Substitutions in a Nanobody Directed at the Flagellar Repressor FlbT

The target is FlbT, a flagellar biosynthesis repressor from the Roseobacteraceae. The site of interest is a largely helical surface on which leucine, alanine and proline side chains form a nonpolar patch, with acidic residues nearby.

The target sequence, which may represent a single domain of the protein, is: MGLRLTLHANDRVIVNGSIIRNVNNSRIVIEIENHSDVLRGEEIITQSEATTPVRRLCYFIQVALASPADRDASLPKAYSALDEVSAALGGSQGENLEEARTALHTRNFYKALQCLRPVMAYEDRLLALAHLAE

The binder is a nanobody (VHH) with the starting sequence: QVQLVESGGALVQPGGSLRLSCAASGFPILYFNIRWYRQAPGKEREWVAGMKPFFGSKSYEDSVKGRFTISRDDARNTVYLQMNSLKPEDTAVYYCNVKRGSDYWGQGTQVTVSS

In silico complex, binder last:
Amino acid sequence: MGLRLTLHANDRVIVNGSIIRNVNNSRIVIEIENHSDVLRGEEIITQSEATTPVRRLCYFIQVALASPADRDASLPKAYSALDEVSAALGGSQGENLEEARTALHTRNFYKALQCLRPVMAYEDRLLALAHLAE
Amino acid sequence: QVQLVESGGALVQPGGSLRLSCAASGFPILYFNIRWYRQAPGKEREWVAGMKPFFGSKSYEDSVKGRFTISRDDARNTVYLQMNSLKPEDTAVYYCNVKRGSDYWGQGTQVTVSS
Repeated sequence: MGLRLTLHANDRVIVNGSIIRNVNNSRIVIEIENHSDVLRGEEIITQSEATTPVRRLCYFIQVALASPADRDASLPKAYSALDEVSAALGGSQGENLEEARTALHTRNFYKALQCLRPVMAYEDRLLALAHLAE
Repeated sequence: QVQLVESGGALVQPGGSLRLSCAASGFPILYFNIRWYRQAPGKEREWVAGMKPFFGSKSYEDSVKGRFTISRDDARNTVYLQMNSLKPEDTAVYYCNVKRGSDYWGQGTQVTVSS
């Protein structure tokens, strides 16, 4: 199954844990010809965006996914962040959080990120409610 | 349904300590500004302490700085106010508050500091 990706200048994609960046000043199109785990630029959480509990958790998992060299340092931080999120959101998001924990234990980092997408959506709704207080 | 329930108010001698609790339900306190207010008889309700979401920046009214500490237990969904070196002027009904569109208040808990 071929997947075509358009990358504008400086855009990134993570494919099977490899970070690929368009270093050209113009857009390019690449095709991934075999089945692959793909995390697109809009799904990638930067360090500066990792300001909420769920985003911090996802950021540390992404580091573990993309960087074998940083994996051993990032995983304890991911587990600590998961414990924080579980304490606060475990009542409503418990099933998703336990699936993410299982995926982390088996080092399936892409699956862990998939399990956390609905948790991040829930967090975003809470953030919207909090902003109404301002 | 959003609910806040305060507890821990008591009669205490000057110089004593109390810990107040605010048990929250219907929302996770980690994500919201949680505040303590107090109201003495015949006076307006006044802000005492507040705690910002996540990292939990803490702020205090000048007269309680160094004596009161706000804290949070996310697993129990509860905010605390540790009150030390209590003075007669701390006598009031203490309320916790969250704003999520509207203000939500607890029923209050009475603190009396007297000999």

Residues are numbered sequentially along each chain, not by an antibody convention. All structures and all effects on binding described here are computed predictions, and none has been measured at the bench.

In the starting model, the binder engages the site mainly through P28, L30, Y31 and F32 in CDR1, the first of its three hypervariable loops. F54 in CDR2 rests against target T52, P53 and L127, while K99 in CDR3 meets target A133. Each trial alters the working design, meaning the best design up to that point, and is judged against it.

Trial 1. P28G removes the ring of a CDR1 proline that lies against target L89 and L126. The variant comes out far behind in the prediction and is set aside. It cannot be placed reliably on the target, so its contacts are unknown. Proline supplies nonpolar surface and restricts the backbone, whereas glycine does neither, and the substitution may therefore cost both packing and loop shape.

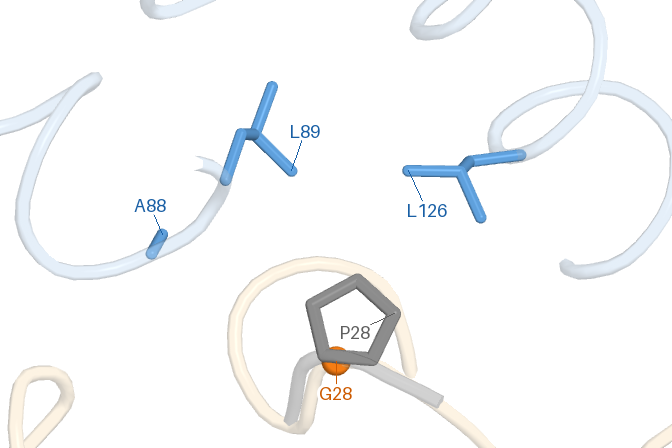
P28G overlaid on the earlier design's pose, with the old side chain in gray, the new residue in orange and target A88, L89 and L126 in blue. Throughout, dashed lines are the polar contacts of just the one model drawn; the description keeps to bonds found in a majority of the models.

Trial 2. L30F puts an aromatic ring in place of the CDR1 leucine that touches target P53 and A88. In the prediction this design comes out behind, and leucine stays. No dependable binding arrangement emerges. Since both side chains are hydrophobic, the likely difficulty is shape, with the larger, flat ring fitting less easily against these small target residues.

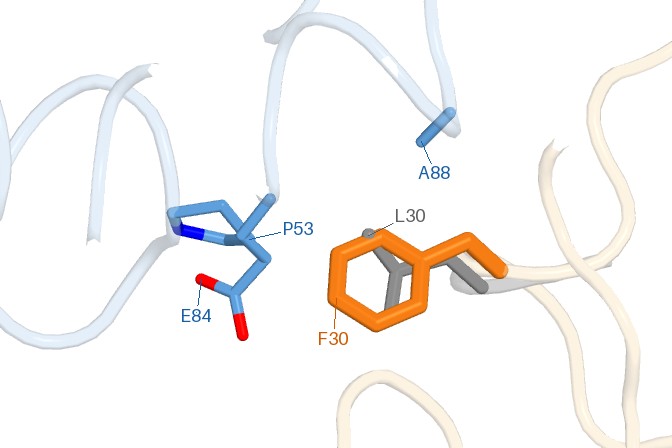
L30F beside target P53, E84 and A88.

Trial 3. Y31R replaces a CDR1 tyrosine that contacts target P53, L89, E123 and L126 and forms a hydrogen bond to E123. The result comes out far behind in the prediction, leaving the working design unchanged. The model finds no convincing placement for it. Arginine could in principle pair with the glutamate, but it probably cannot reproduce the fit of an aromatic ring among the surrounding nonpolar residues.

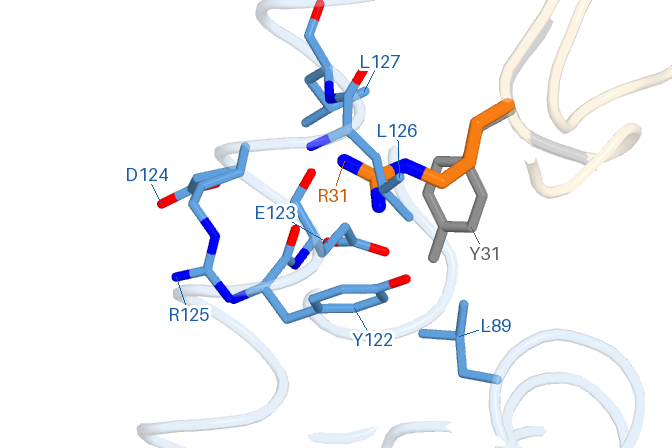
Y31R superimposed on the earlier design's pose, among target residues including L89, E123, L126 and L127.

Trial 4. F32E introduces a carboxylate where a CDR1 phenylalanine covers target L129 and A130. This variant comes out far behind in the prediction and is dropped. Its position on the target is uncertain. A plausible cause is that glutamate must shed water to sit against leucine and alanine, whose side chains offer no charge or hydrogen bond in return.

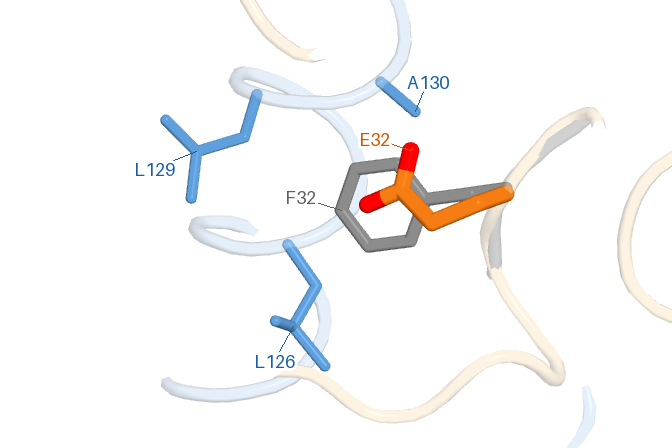
F32E laid onto the earlier design's pose, with target L126, L129 and A130.

Trial 5. Y31L places an aliphatic side chain at the CDR1 position where tyrosine lies among target P53, L89 and L126 and hydrogen-bonds to E123. Leucine comes out far behind in the prediction, so tyrosine is retained. There is no trustworthy complex to inspect, but hydrophobic character alone appears insufficient here. The reach of the ring, its hydroxyl group or both may be needed.

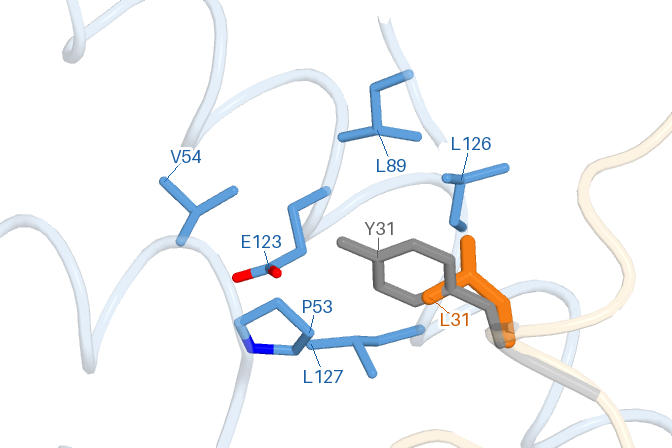
Y31L overlaid on the earlier design's pose, with target P53, V54, L89, E123, L126 and L127.

Trial 6. F32Y + R100S adds a hydroxyl to the CDR1 ring that rests on target L129 and A130, and shortens a CDR3 arginine that only grazes target L129 and A133. The pair comes out far behind in the prediction, and neither substitution is kept. The binding geometry is unresolved. A hydroxyl may be poorly accommodated on this nonpolar stretch of helix, although its effect cannot be separated from that of the serine.

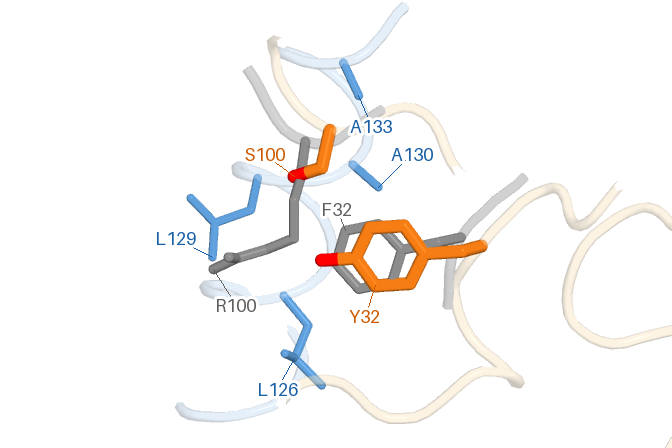
F32Y + R100S with target L126, L129, A130 and A133.

Trial 7. D103E lengthens, by a methylene group, an acidic CDR3 residue that has no consistent contact with the target. The variant comes out ahead in the prediction and becomes the working design. E103 also makes no lasting contact, but D74 in the binder's framework now touches target A88. A small adjustment of the loop or of the binder's orientation is possible, though the contacts give no direct explanation.

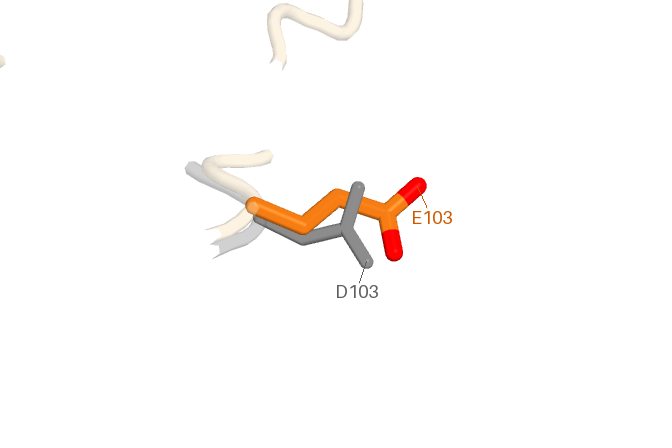
D103E, with no target residue near enough to be drawn.

Trial 8. S57A removes the hydroxyl from a CDR2 serine that does not steadily engage the target. The two designs come out about level in the prediction, and the working design keeps serine. A57 likewise finds no regular partner, while the contact between binder D74 and target A88 disappears. That this contact can be lost at no evident cost argues against it as the main source of the preceding gain.

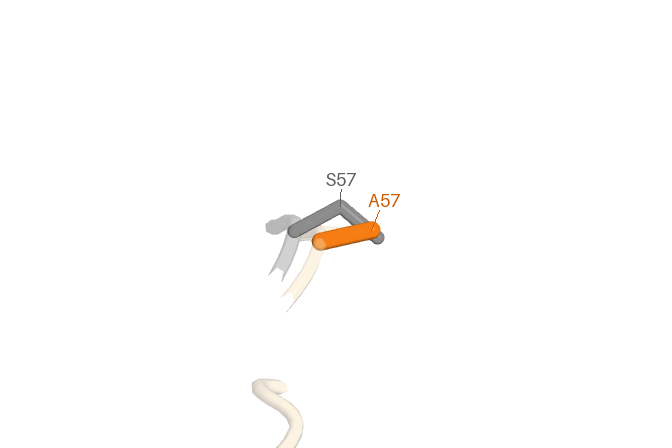
S57A, with no target residue within drawing range.

Trial 9. N33K + K99R combines a change at a CDR1 asparagine lacking stable target contacts with an exchange of basic residues in CDR3, where lysine meets target A133. Together they come out ahead in the prediction, and both are carried forward. R99 preserves the contact with target A133, and K33 gains none of its own. The added positive charge might complement the acidic residues around the site, but the contacts do not account for the gain, and neither substitution can be credited alone.

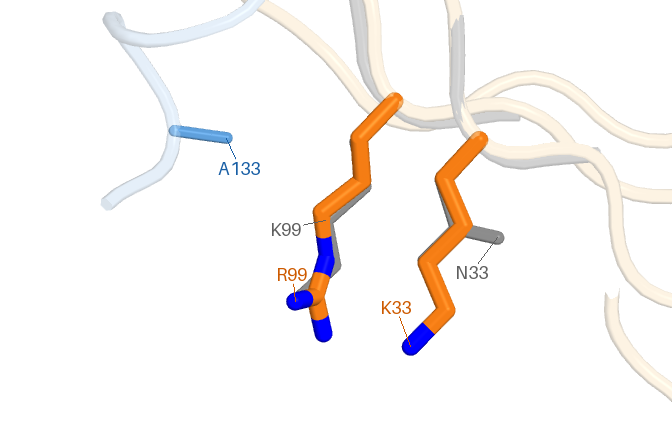
N33K + K99R with target A133.

Trial 10. L30A + R99V shortens both the CDR1 leucine lying on target P53 and A88 and the CDR3 arginine lying on target A133. The combination comes out behind in the prediction and is not adopted. A30 loses target P53 and only brushes A88, while V99 makes no persistent contact. Both side chains seem too short to preserve the earlier packing, although the share of each in the loss is unknown.

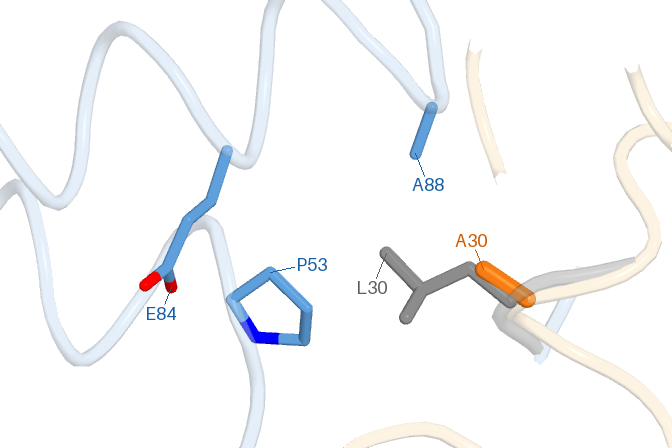
L30A beside target P53, E84 and A88.

Trial 11. S102G deletes the side chain of a CDR3 serine with no regular partner on the target. In the prediction the variant comes out roughly even with the working design, which stays as it is. G102 does not engage the target either, suggesting that the serine side chain contributes little to the modelled interface.

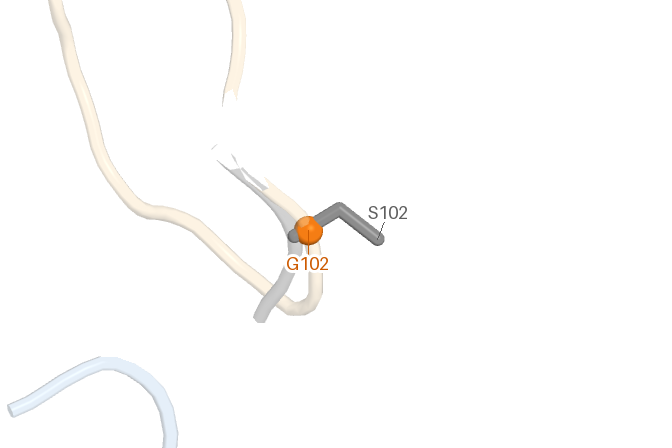
S102G, with no target residue close enough to appear.

Trial 12. R100V exchanges a CDR3 arginine, which in the current working design rests on target L129, for a short, branched, uncharged residue. Valine comes out ahead in the prediction and joins the working design. V100 makes only glancing contact with target L129, so added packing does not explain the result. Removing a charge from beside the leucine, or restraining the loop with a beta-branched residue, may be what helps.

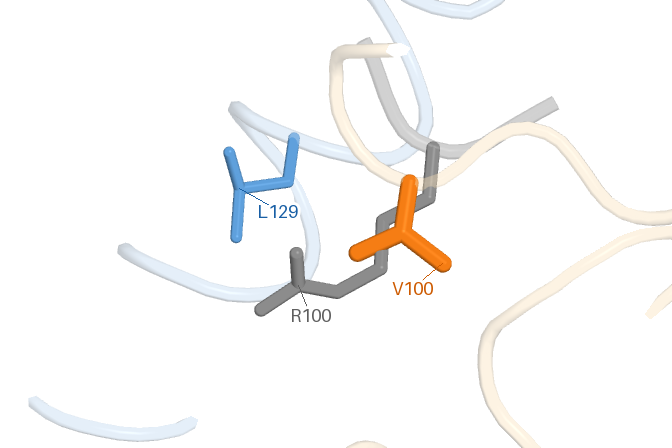
R100V next to target L129.

Trial 13. Y31V shortens the CDR1 tyrosine, which now touches target L127 as well as P53, L89, E123 and L126, and still hydrogen-bonds to E123. The design comes out far behind in the prediction and is discarded. Like the arginine and leucine variants, it has no well-defined position on the target. The shared result suggests that this part of the site favors a side chain able to cover nonpolar surface while also reaching the glutamate.

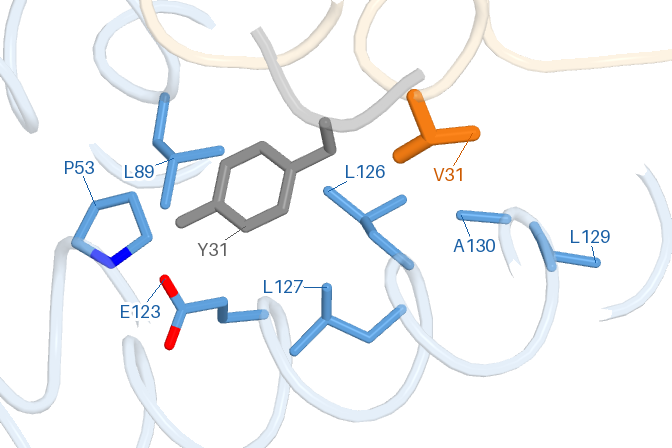
Y31V among target residues including P53, L89, E123, L126 and L127.

Trial 14. P28V substitutes a nonpolar residue of similar size for the CDR1 proline against target L89 and L126. Valine comes out far behind in the prediction, and proline remains. V28 keeps both leucine contacts and adds target A88, but binder F32 loses a contact with target L126 that it makes in the working design. Taken with the glycine variant, this suggests that proline matters for the shape it gives CDR1, which extra local contact cannot replace.

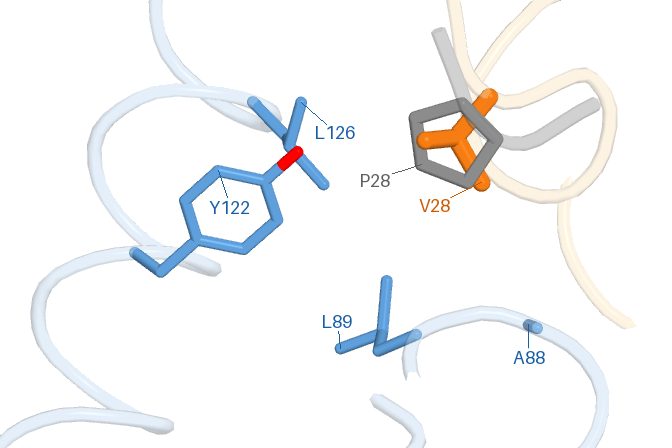
P28V with target A88, L89, Y122 and L126.

Trial 15. P28W + L30F enlarges two CDR1 residues, the proline on target L89 and L126 and the leucine on target P53 and A88. In the prediction the double variant comes out far behind, and it is not pursued. No credible complex is obtained. L30F was already unfavorable alone in the starting design, and tryptophan probably adds crowding while removing the backbone restraint of proline.

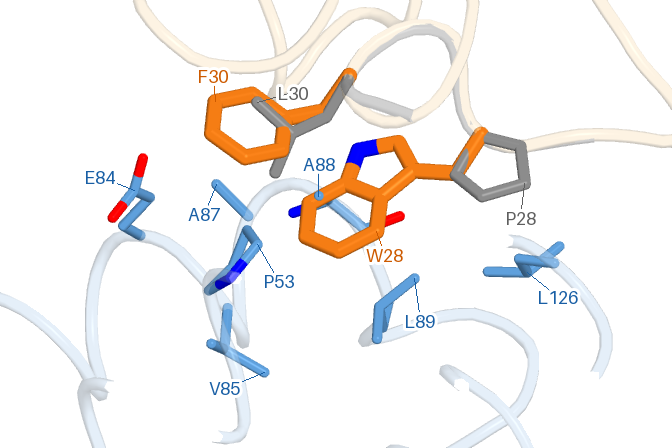
P28W + L30F laid onto the earlier design's pose, with target residues including P53, E84, A88, L89 and L126.

Trial 16. L30E + V100D places acids at the CDR1 leucine that contacts target P53 and A88 and at the CDR3 valine that skims target L129. This pair comes out far behind in the prediction, so both earlier residues stay. The model cannot settle how the variant would sit. Each carboxylate would face nonpolar surface, and E30 might also be repelled by target E84, but the trial does not distinguish these effects.

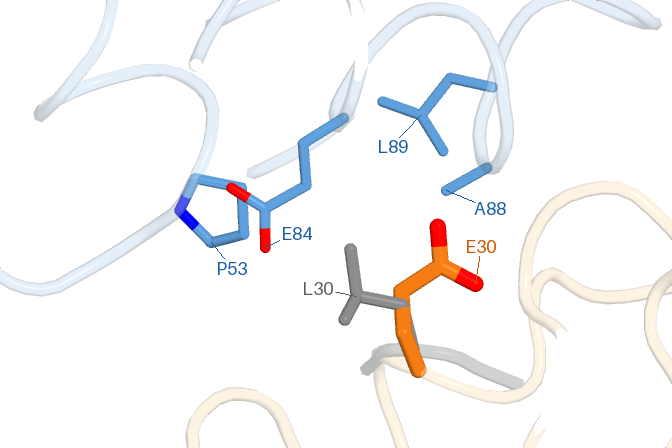
L30E superimposed on the earlier design's pose, with target P53, E84, A88 and L89.

Trial 17. I29T makes a CDR1 residue smaller and more polar at a position that, unlike its immediate neighbors, has no sustained target contact. Threonine comes out ahead in the prediction and is incorporated. T29 makes no steady contact itself, but binder F55 in CDR2 gains target P53, and binder D74 gains target A87 while approaching the like-charged target E84. The benefit is probably indirect, perhaps a change in how the loops seat that outweighs any repulsion between the acids.

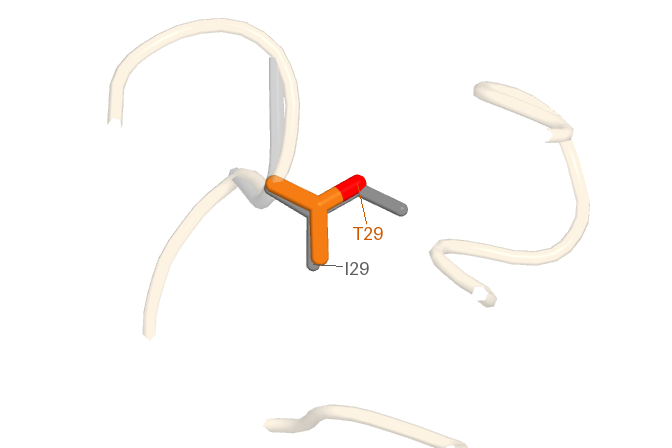
I29T, with no target residue near enough to be shown.

The best design overall carries I29T + N33K + K99R + R100V + D103E. It comes out far ahead of the starting design in the prediction, and its interface is modelled with confidence.

Its sequence is: QVQLVESGGALVQPGGSLRLSCAASGFPTLYFKIRWYRQAPGKEREWVAGMKPFFGSKSYEDSVKGRFTISRDDARNTVYLQMNSLKPEDTAVYYCNVRVGSEYWGQGTQVTVSS

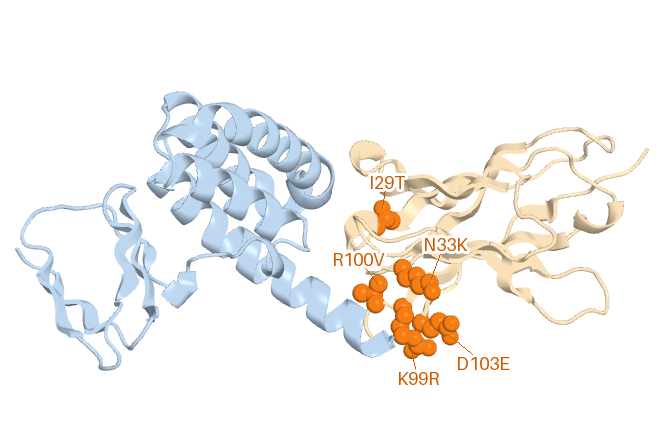
The whole final complex, with the target in pale blue, the binder in pale orange and the side chains that differ from the start as orange spheres.

Against this surface of FlbT, the predictions favor a closely fitted, largely hydrophobic CDR1. They prefer proline at binder position 28, against target L89 and L126, and leucine at position 30, against target P53 and A88. Position 31 is best served by tyrosine, which spans target P53, L89, L126 and L127 and hydrogen-bonds to E123, and position 32 by phenylalanine, over target L126, L129 and A130. In CDR2, F54 and F55 extend the aromatic coverage around target T52 and P53, although neither is tested by substitution. At binder position 99, a long side chain such as arginine or lysine reaches target A133 where valine does not.

The predicted gains lie around this core: threonine at binder position 29, valine at 100, glutamate at 103, and lysine at 33 together with arginine at 99. The predictions disfavor replacing the binder's P28 or Y31, enlarging L30 to an aromatic ring, and setting acidic side chains against the target's nonpolar patch, most clearly at binder position 32.